Changing a nanobody against a Paraburkholderia Rap1a-domain protein

The target is a Rap1a immunity protein domain-containing protein from Paraburkholderia.

Target sequence: MAVFATQIEGLKMRVSKFALALLTACFTLNASAEMTAAQYKLWAHTDNNSVYAAYITGTINALGWANGDLVSKKRPPLFCPPQNLAIGNQNVYPLLDQFFTNHPSISDDFPIGLAILRTLQAAFPC

Starting nanobody, numbered sequentially like the target: EVQLVESGGGLVQAGGSLRLSCVASGITLGNEPSAWYRQPPGNERDWVATISGDVILYADSVKGRFTVSRDNAKNTLYLQMNSLEPEDTATYYCWDSAYEIWGQGTLVTVSS

In silico complex, binder last:
């Protein structure tokens, strides 16, 4: 009776520690706030309403506001978007996909925000 | 040594067609973004189209009328312009992002 109860308690503790370690590992893998090149390539095209699409849209909009602020202060903008093209996910996704195709050596953890900026600078020079 | 040279511009009547060429020398055109821009007389430079690998974007005003292509064997970027309108009158420039260079431009005049 006591030996069997001890083995069950030992097993429960091992499973609990193992489950906690697995949970911690999952959190650390999913804790990144920065969208990476790997995450973009894997998930960005699966749903237009996904978290990844919202991240890309937010990045494009923030870069647009930064450009507007620089121009209002008579400073060089980050890139020069055409007045006759609305920059959004429909035109940024194809260009960004090609950016990664053109640079196959870019690491999986490369920040997507920098990739978007470099893509826009290459496509829309001043 | 490194340059882009546009050619194929000229005078054409409305409704006509022209094909512009942008020949690269001293560099090899790759899959990085290249673009066509135009500058109407007395106005700012306007974006026409961008090509990056197989991805092509067009300005709304030229969609369905203009086509960008690349010939790797000739190291040349093309702009096929159909159904030309007087508003297409401009100096046309090519741009390559890998070397951040512009061509010298070729004048297109579309008469009504």

All structures and effects on binding described here were predicted by computation, and none was measured.

The first step made the replacement N31D in CDR1 of the starting nanobody, which served as the template. Asn31 had formed a hydrogen bond through its backbone to the target's Asn102. Predicted affinity decreased, and the variant could not be placed on the target with confidence. Aspartate has the same backbone and nearly the same shape as asparagine, so the added negative charge may have been responsible.

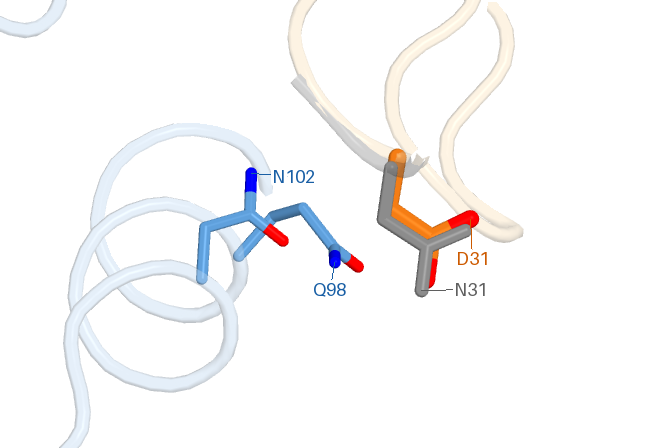
N31D beside the target's Gln98 and Asn102, with the old side chain in gray, the new one in orange and target residues in blue. Throughout, dashed lines are the polar contacts of just the one model drawn; the description keeps to bonds found in a majority of the models.

Step 2 tested L57D in CDR2, where the template's leucine rested against the target's helical residues Asn91 and Leu95. This variant was predicted to bind more weakly, with no dependable binding pose. A carboxylate is costly to remove from water, and a leucine neighbor offers it nothing in return, which is a likely explanation.

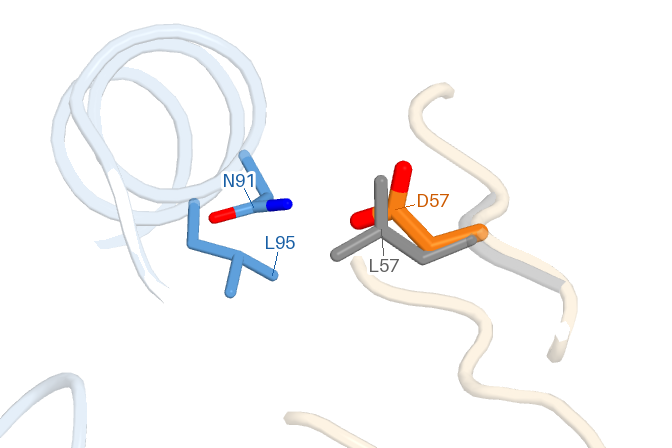
L57D laid onto the template's pose, with the target's Asn91 and Leu95.

In step 3, N31H put an imidazole ring on the residue whose backbone bonded to the target's Asn102. The result was a decrease in predicted affinity. The complex was too uncertain to interpret, but with both a charged and a bulkier side chain faring worse, the position seemed to suit a small, neutral amide.

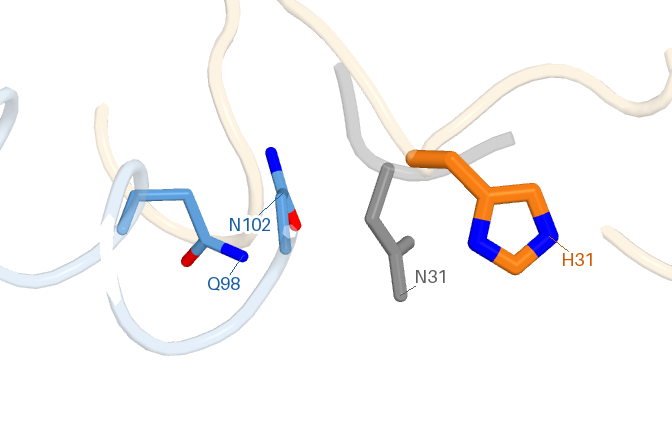
N31H near the target's Gln98 and Asn102.

Step 4 combined E32L/W95V. The binder's Glu32, in CDR1, lay against the target's Asn102 and hydrogen-bonded to His103, while Trp95, in CDR3, packed against the target's Pro125. The pair was predicted to bind more weakly and gave no reliable pose. Leucine cannot make a side-chain hydrogen bond, and valine lacks the broad face that tryptophan offers a proline ring. Either loss could have mattered.

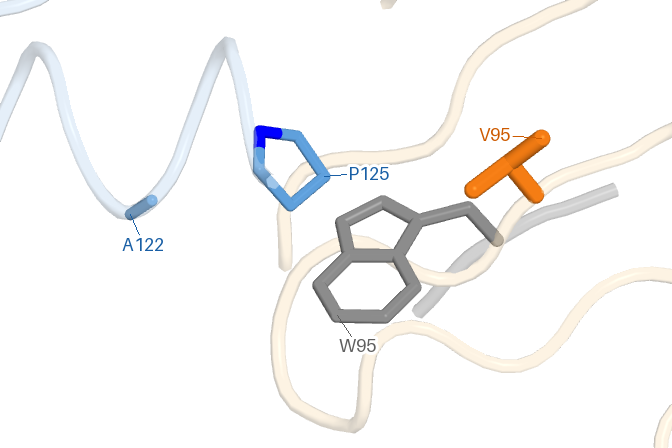
W95V with the target's Ala122 and Pro125.

G53T/S97G followed in step 5. Gly53 in CDR2 only grazed the target's Gln98, and Ser97 in CDR3 sat against the target's Ala122. Predicted affinity fell, and the modelled complex was uncertain. Threonine may have crowded a position that had held no side chain, or the new glycine may have loosened CDR3, but the two effects could not be separated.

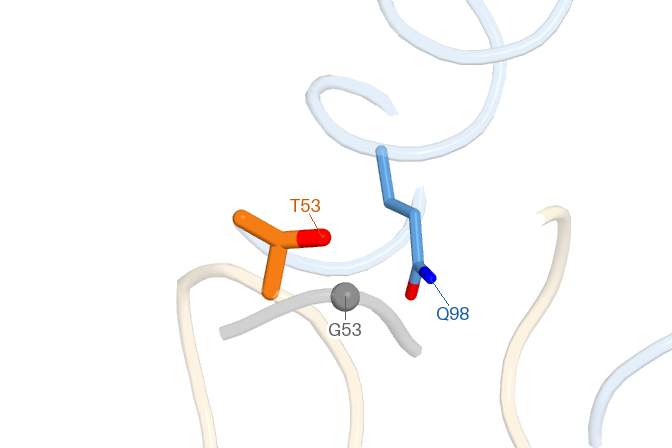
G53T next to the target's Gln98.

Step 6 changed Gly53 alone, using G53K to add a long, charged side chain at that glancing contact with the target's Gln98. The lysine variant was predicted to bind more weakly and had no well-defined pose. Glycine can adopt backbone angles that are difficult for other residues, so it may have been shaping the CDR2 turn despite touching so little.

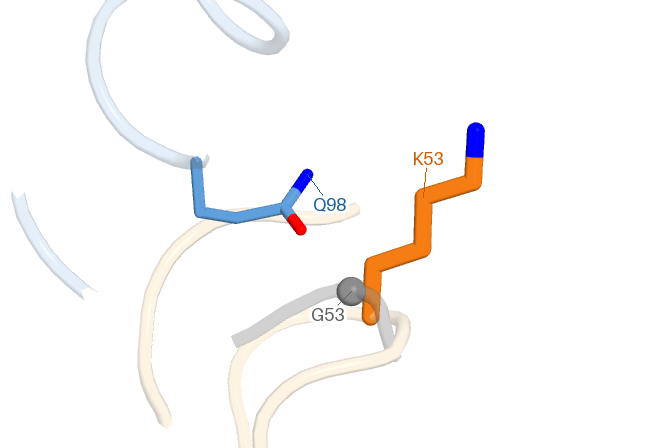
G53K next to the target's Gln98.

Step 7 introduced N31D/A98E. The binder's Asn31 supplied the backbone bond to the target's Asn102, whereas its Ala98, in CDR3, had no consistent contact with the target. Predicted affinity decreased, without a trustworthy pose. Since N31D had done the same alone, this said little about glutamate at position 98, except that it did not rescue the variant.

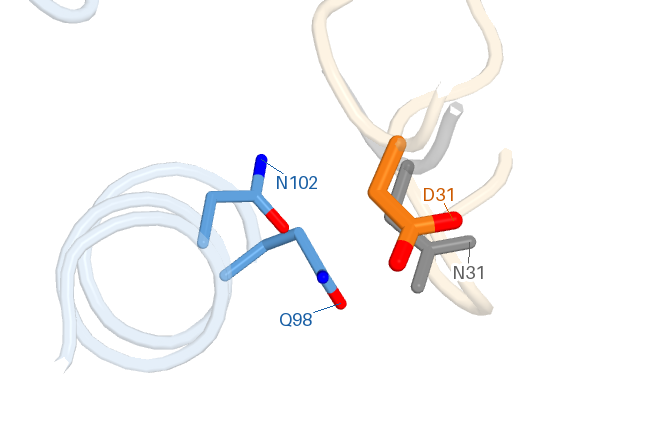
N31D with the target's Gln98 and Asn102.

In step 8, L57F exchanged the leucine lying on the target's Asn91 and Leu95 for an aromatic residue. Weaker binding was predicted, and the nanobody's placement was again uncertain. Being hydrophobic was evidently not enough here. Together with L57D, the result suggested that leucine's size and branched shape fitted this spot better than a flat ring or a short acid.

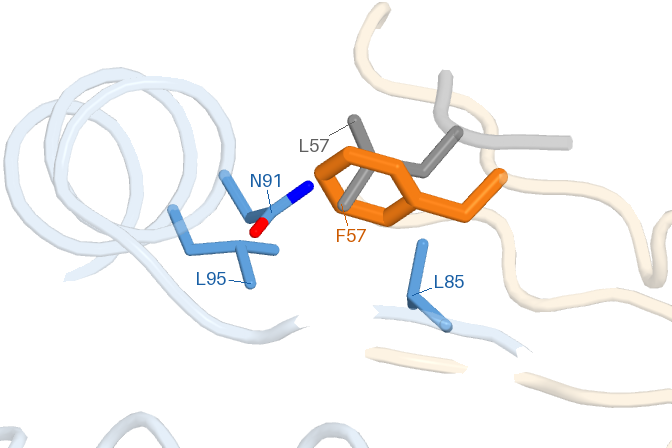
L57F among the target's Leu85, Asn91 and Leu95.

Step 9 reversed two charges with D54K/E100R. Asp54 in CDR2 brushed the target's Gln98, and Glu100 in CDR3 made no lasting contact. Predicted affinity increased, and this variant became the template. Lys54 now hydrogen-bonded to Gln98 through its backbone, while Arg100 still had no stable partner. Neither new side chain formed a salt bridge, so the contacts explained the gain only in part. CDR2 may have settled better against the helix, or the loss of negative charge may have helped, and neither replacement could be credited alone.

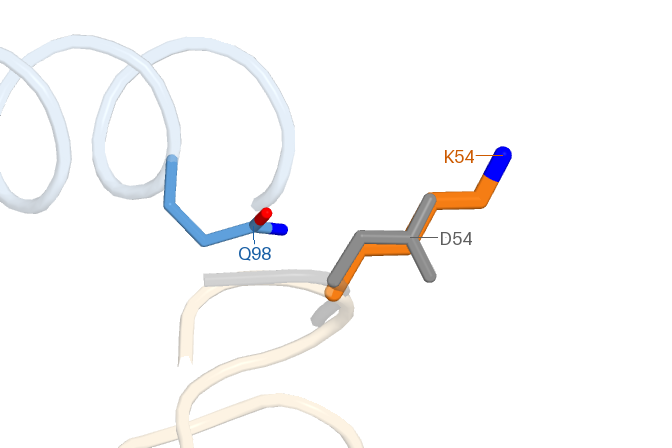
D54K beside the target's Gln98.

Step 10 applied K54Y/V55Q to the new template, in which Lys54 made the backbone bond to the target's Gln98 and Val55 packed on the target's Pro94. Predicted affinity dropped sharply, and no convincing pose remained. Glutamine put a polar group where valine had made a compact nonpolar contact, and tyrosine added bulk while removing a positive charge. Either might have unsettled CDR2.

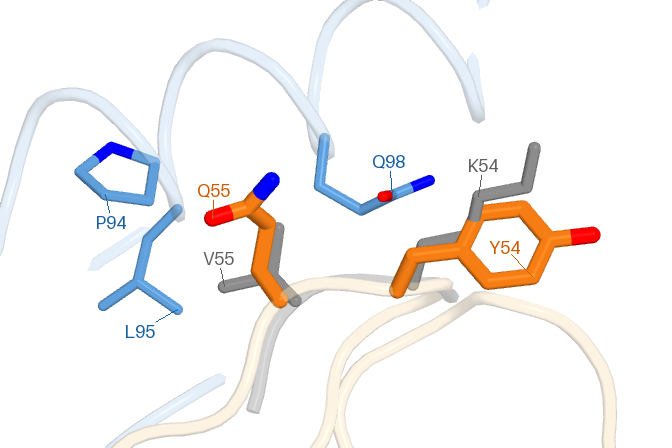
K54Y/V55Q with the target's Pro94, Leu95 and Gln98.

In step 11, E32D shortened by one methylene the acidic side chain that hydrogen-bonded to the target's His103. The variant was predicted to bind more tightly, so it was carried forward as the template. Asp32 kept the bond to His103, and the binder's Ser52 gained a hydrogen bond to the target's Asn102. The shorter side chain plausibly preserved the polar contact while letting CDR2 sit better beside Asn102. A replacement can act through neighbors in another loop.

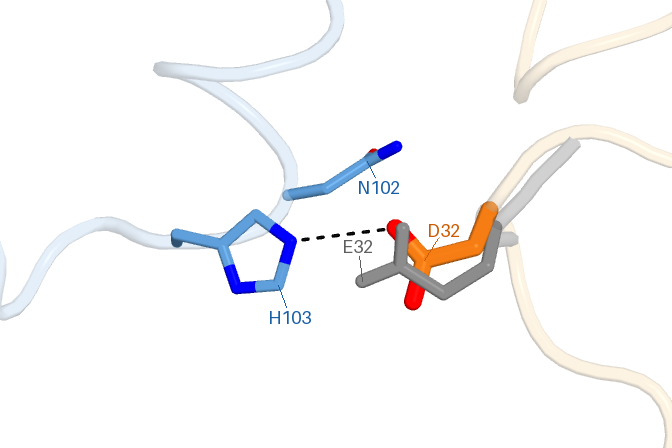
E32D with the target's Asn102 and His103.

Step 12 tried G53R at the glycine that still only skimmed the target's Gln98. A large decrease in predicted affinity followed, with no credible pose. Threonine, lysine and arginine had now all appeared here in variants that fared worse, which was consistent with a need for glycine's small size or backbone freedom. Positive charge, part of the gain in step 9, was not helpful everywhere.

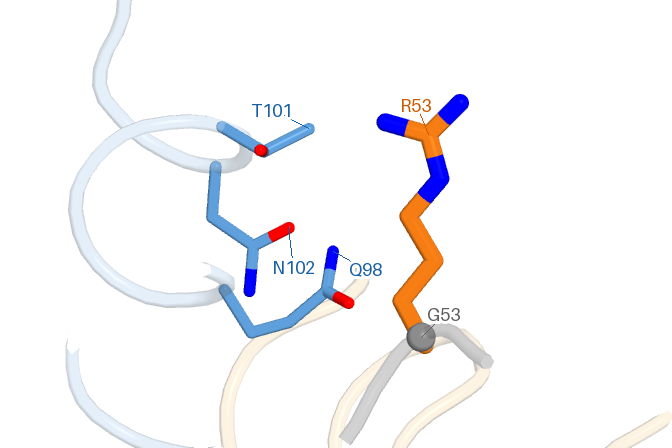
G53R near the target's Gln98, Thr101 and Asn102.

S52T, in step 13, added a methyl group to the CDR2 serine that hydrogen-bonded to the target's Asn102. Predicted affinity was essentially unchanged, and the template kept serine. Thr52 preserved the hydrogen bond and also packed against the target's Gln98. There was apparently room for the methyl group, but it added too little surface to make a difference.

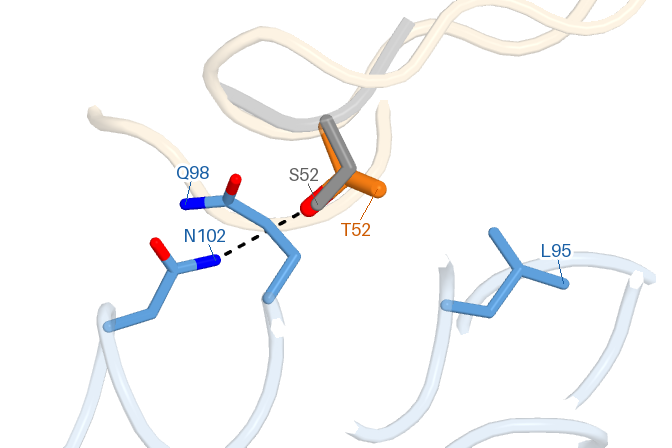
S52T with the target's Leu95, Gln98 and Asn102.

Step 14 paired P33I/L57T. Pro33 in CDR1 nestled against the target's Ala122 and Ala123, and Leu57 covered the target's Asn91 and Leu95. This variant was predicted to bind much more weakly, and its pose was unreliable. Isoleucine gave up proline's backbone constraint, while threonine offered less nonpolar surface than leucine. Both were plausible causes.

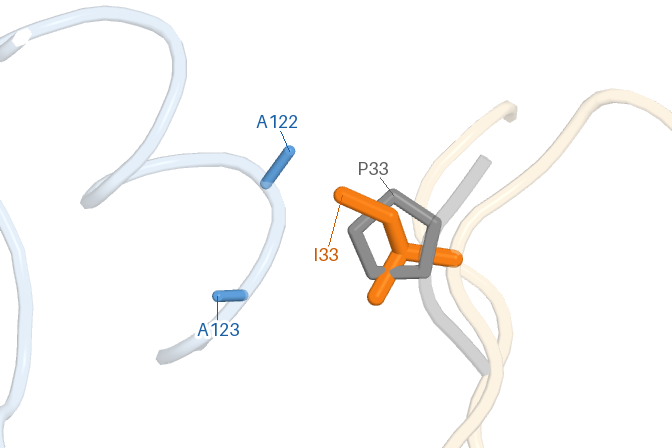
P33I laid onto the template's pose, with the target's Ala122 and Ala123.

Step 15 used P33K to change only the proline facing the target's Ala122 and Ala123. Predicted affinity decreased steeply, and the model found no secure placement. Two alanines present a close, nonpolar surface with nothing to balance a charge. Given the isoleucine variant as well, proline's compact ring and its restraint on the loop were probably what suited this position.

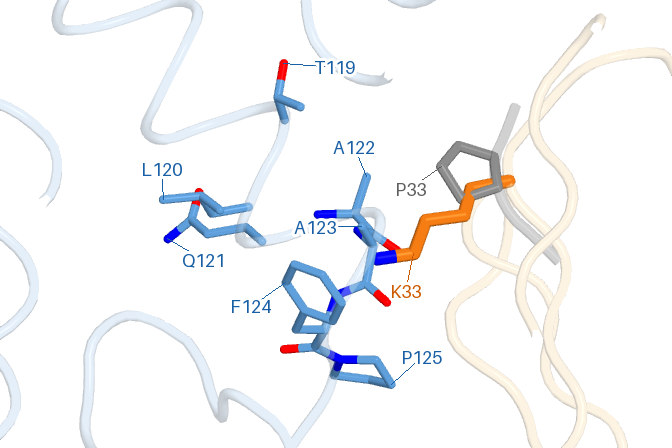
P33K laid onto the template's pose, beside the target's residues from Thr119 to Pro125.

In step 16, S52Y placed a large aromatic side chain where serine hydrogen-bonded to the target's Asn102. Tighter binding was predicted, and the variant became the template. Tyr52 still bonded to Asn102, and it packed against the target's Leu95, Gln98, Ala122 and Ala123, bridging two helical segments. The ring probably filled space that serine and threonine had left empty.

The surrounding contacts shifted too. The binder's Asn31 now packed on Asn102 and bonded to it through its side chain instead of its backbone. Leu57 exchanged its contact with the target's Asn91 for one with Phe124, and the framework residue Tyr37 lost its packing on the target's Pro125.

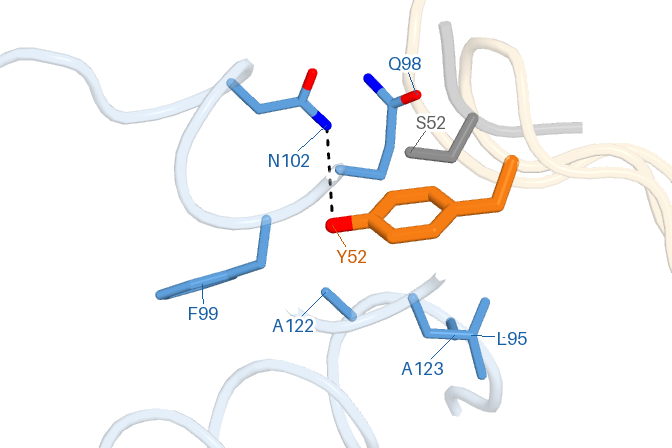
S52Y among the target's Leu95, Gln98, Phe99, Asn102, Ala122 and Ala123.

Step 17 made the replacements N31D/R100A. In this template, Asn31 packed on and hydrogen-bonded to the target's Asn102, and Arg100 had come to bond with the backbone of the target's Cys126. Predicted affinity decreased. Asp31 still touched Asn102 but no longer bonded to it, and Ala100 made no persistent contact. Unlike asparagine, aspartate normally cannot donate a side-chain hydrogen bond, and alanine has neither arginine's reach nor its donors. Both losses may have contributed.

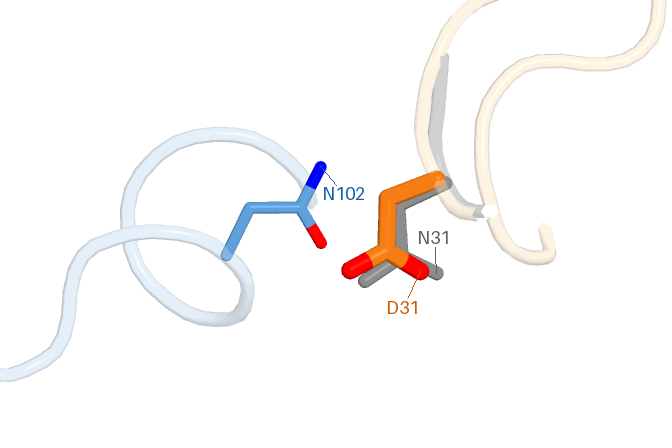
N31D beside the target's Asn102.

In step 18, Y52A cut back to a methyl group the tyrosine that contacted the target's Leu95, Gln98, Asn102, Ala122 and Ala123. The variant was predicted to bind far more weakly. Ala52 made only faint contact with Leu95 and Gln98. The binder's Asn31 reverted to a backbone bond with Asn102, Asp32 gained a bond to that residue, and Tyr37 returned to the target's Pro125, while Trp47 lost its packing on the target's Asn84. The regained contacts did not compensate, supporting the inference that the tyrosine's packing and hydrogen bond anchored the interface.

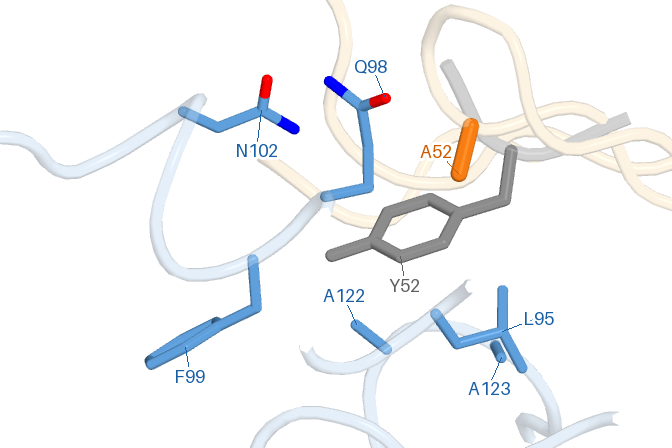
Y52A with the target's Leu95, Gln98, Phe99, Asn102, Ala122 and Ala123.

The best design overall was the template from step 16, carrying E32D/S52Y/D54K/E100R. It was predicted to bind much more tightly than the starting nanobody, and its interface was modelled with confidence.

Final sequence: EVQLVESGGGLVQAGGSLRLSCVASGITLGNDPSAWYRQPPGNERDWVATIYGKVILYADSVKGRFTVSRDNAKNTLYLQMNSLEPEDTATYYCWDSAYRIWGQGTLVTVSS

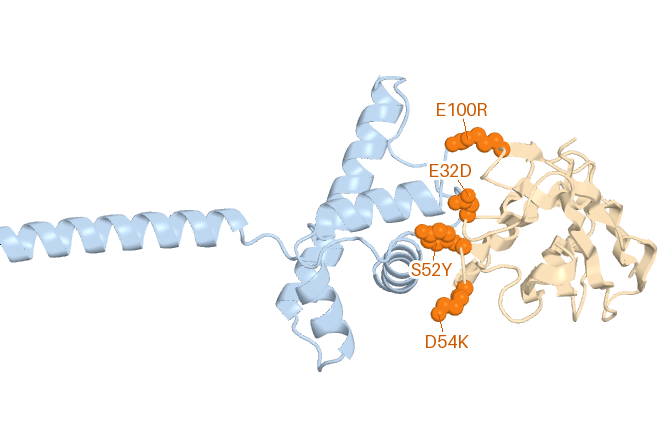
The whole final complex, with the target in pale blue, the binder in pale orange and the side chains that differ from the start as orange spheres.

For this target, the predictions favor a large aromatic side chain with a hydrogen-bonding tip at binder position 52, where tyrosine spanned the target's Leu95, Gln98, Ala122 and Ala123 and reached Asn102. Around it, they favor compact nonpolar residues: Pro33 against the two alanines, Val55 against Pro94, Leu95 and Gln98, and Leu57 against Leu95 and Phe124. The target's loops were covered by the binder's Trp95 and Ser97 on Pro125, and by its framework Trp47 on Pro82, Asn84 and Leu85, although Trp47 was never varied and the other two never alone.

Among the polar positions, the predictions favor a neutral amide at binder position 31, facing the target's Asn102, and aspartate over glutamate at 32, even though Asp32 was not among the final design's main contacts. Lys54 and Arg100 were favored as a pair, the former bonding through its backbone to the target's Gln98 and the latter to the backbone of Cys126. The predictions argue against replacing Gly53 or Pro33, putting aspartate or histidine at 31, putting an acid or an aromatic ring at 57, and shrinking Tyr52.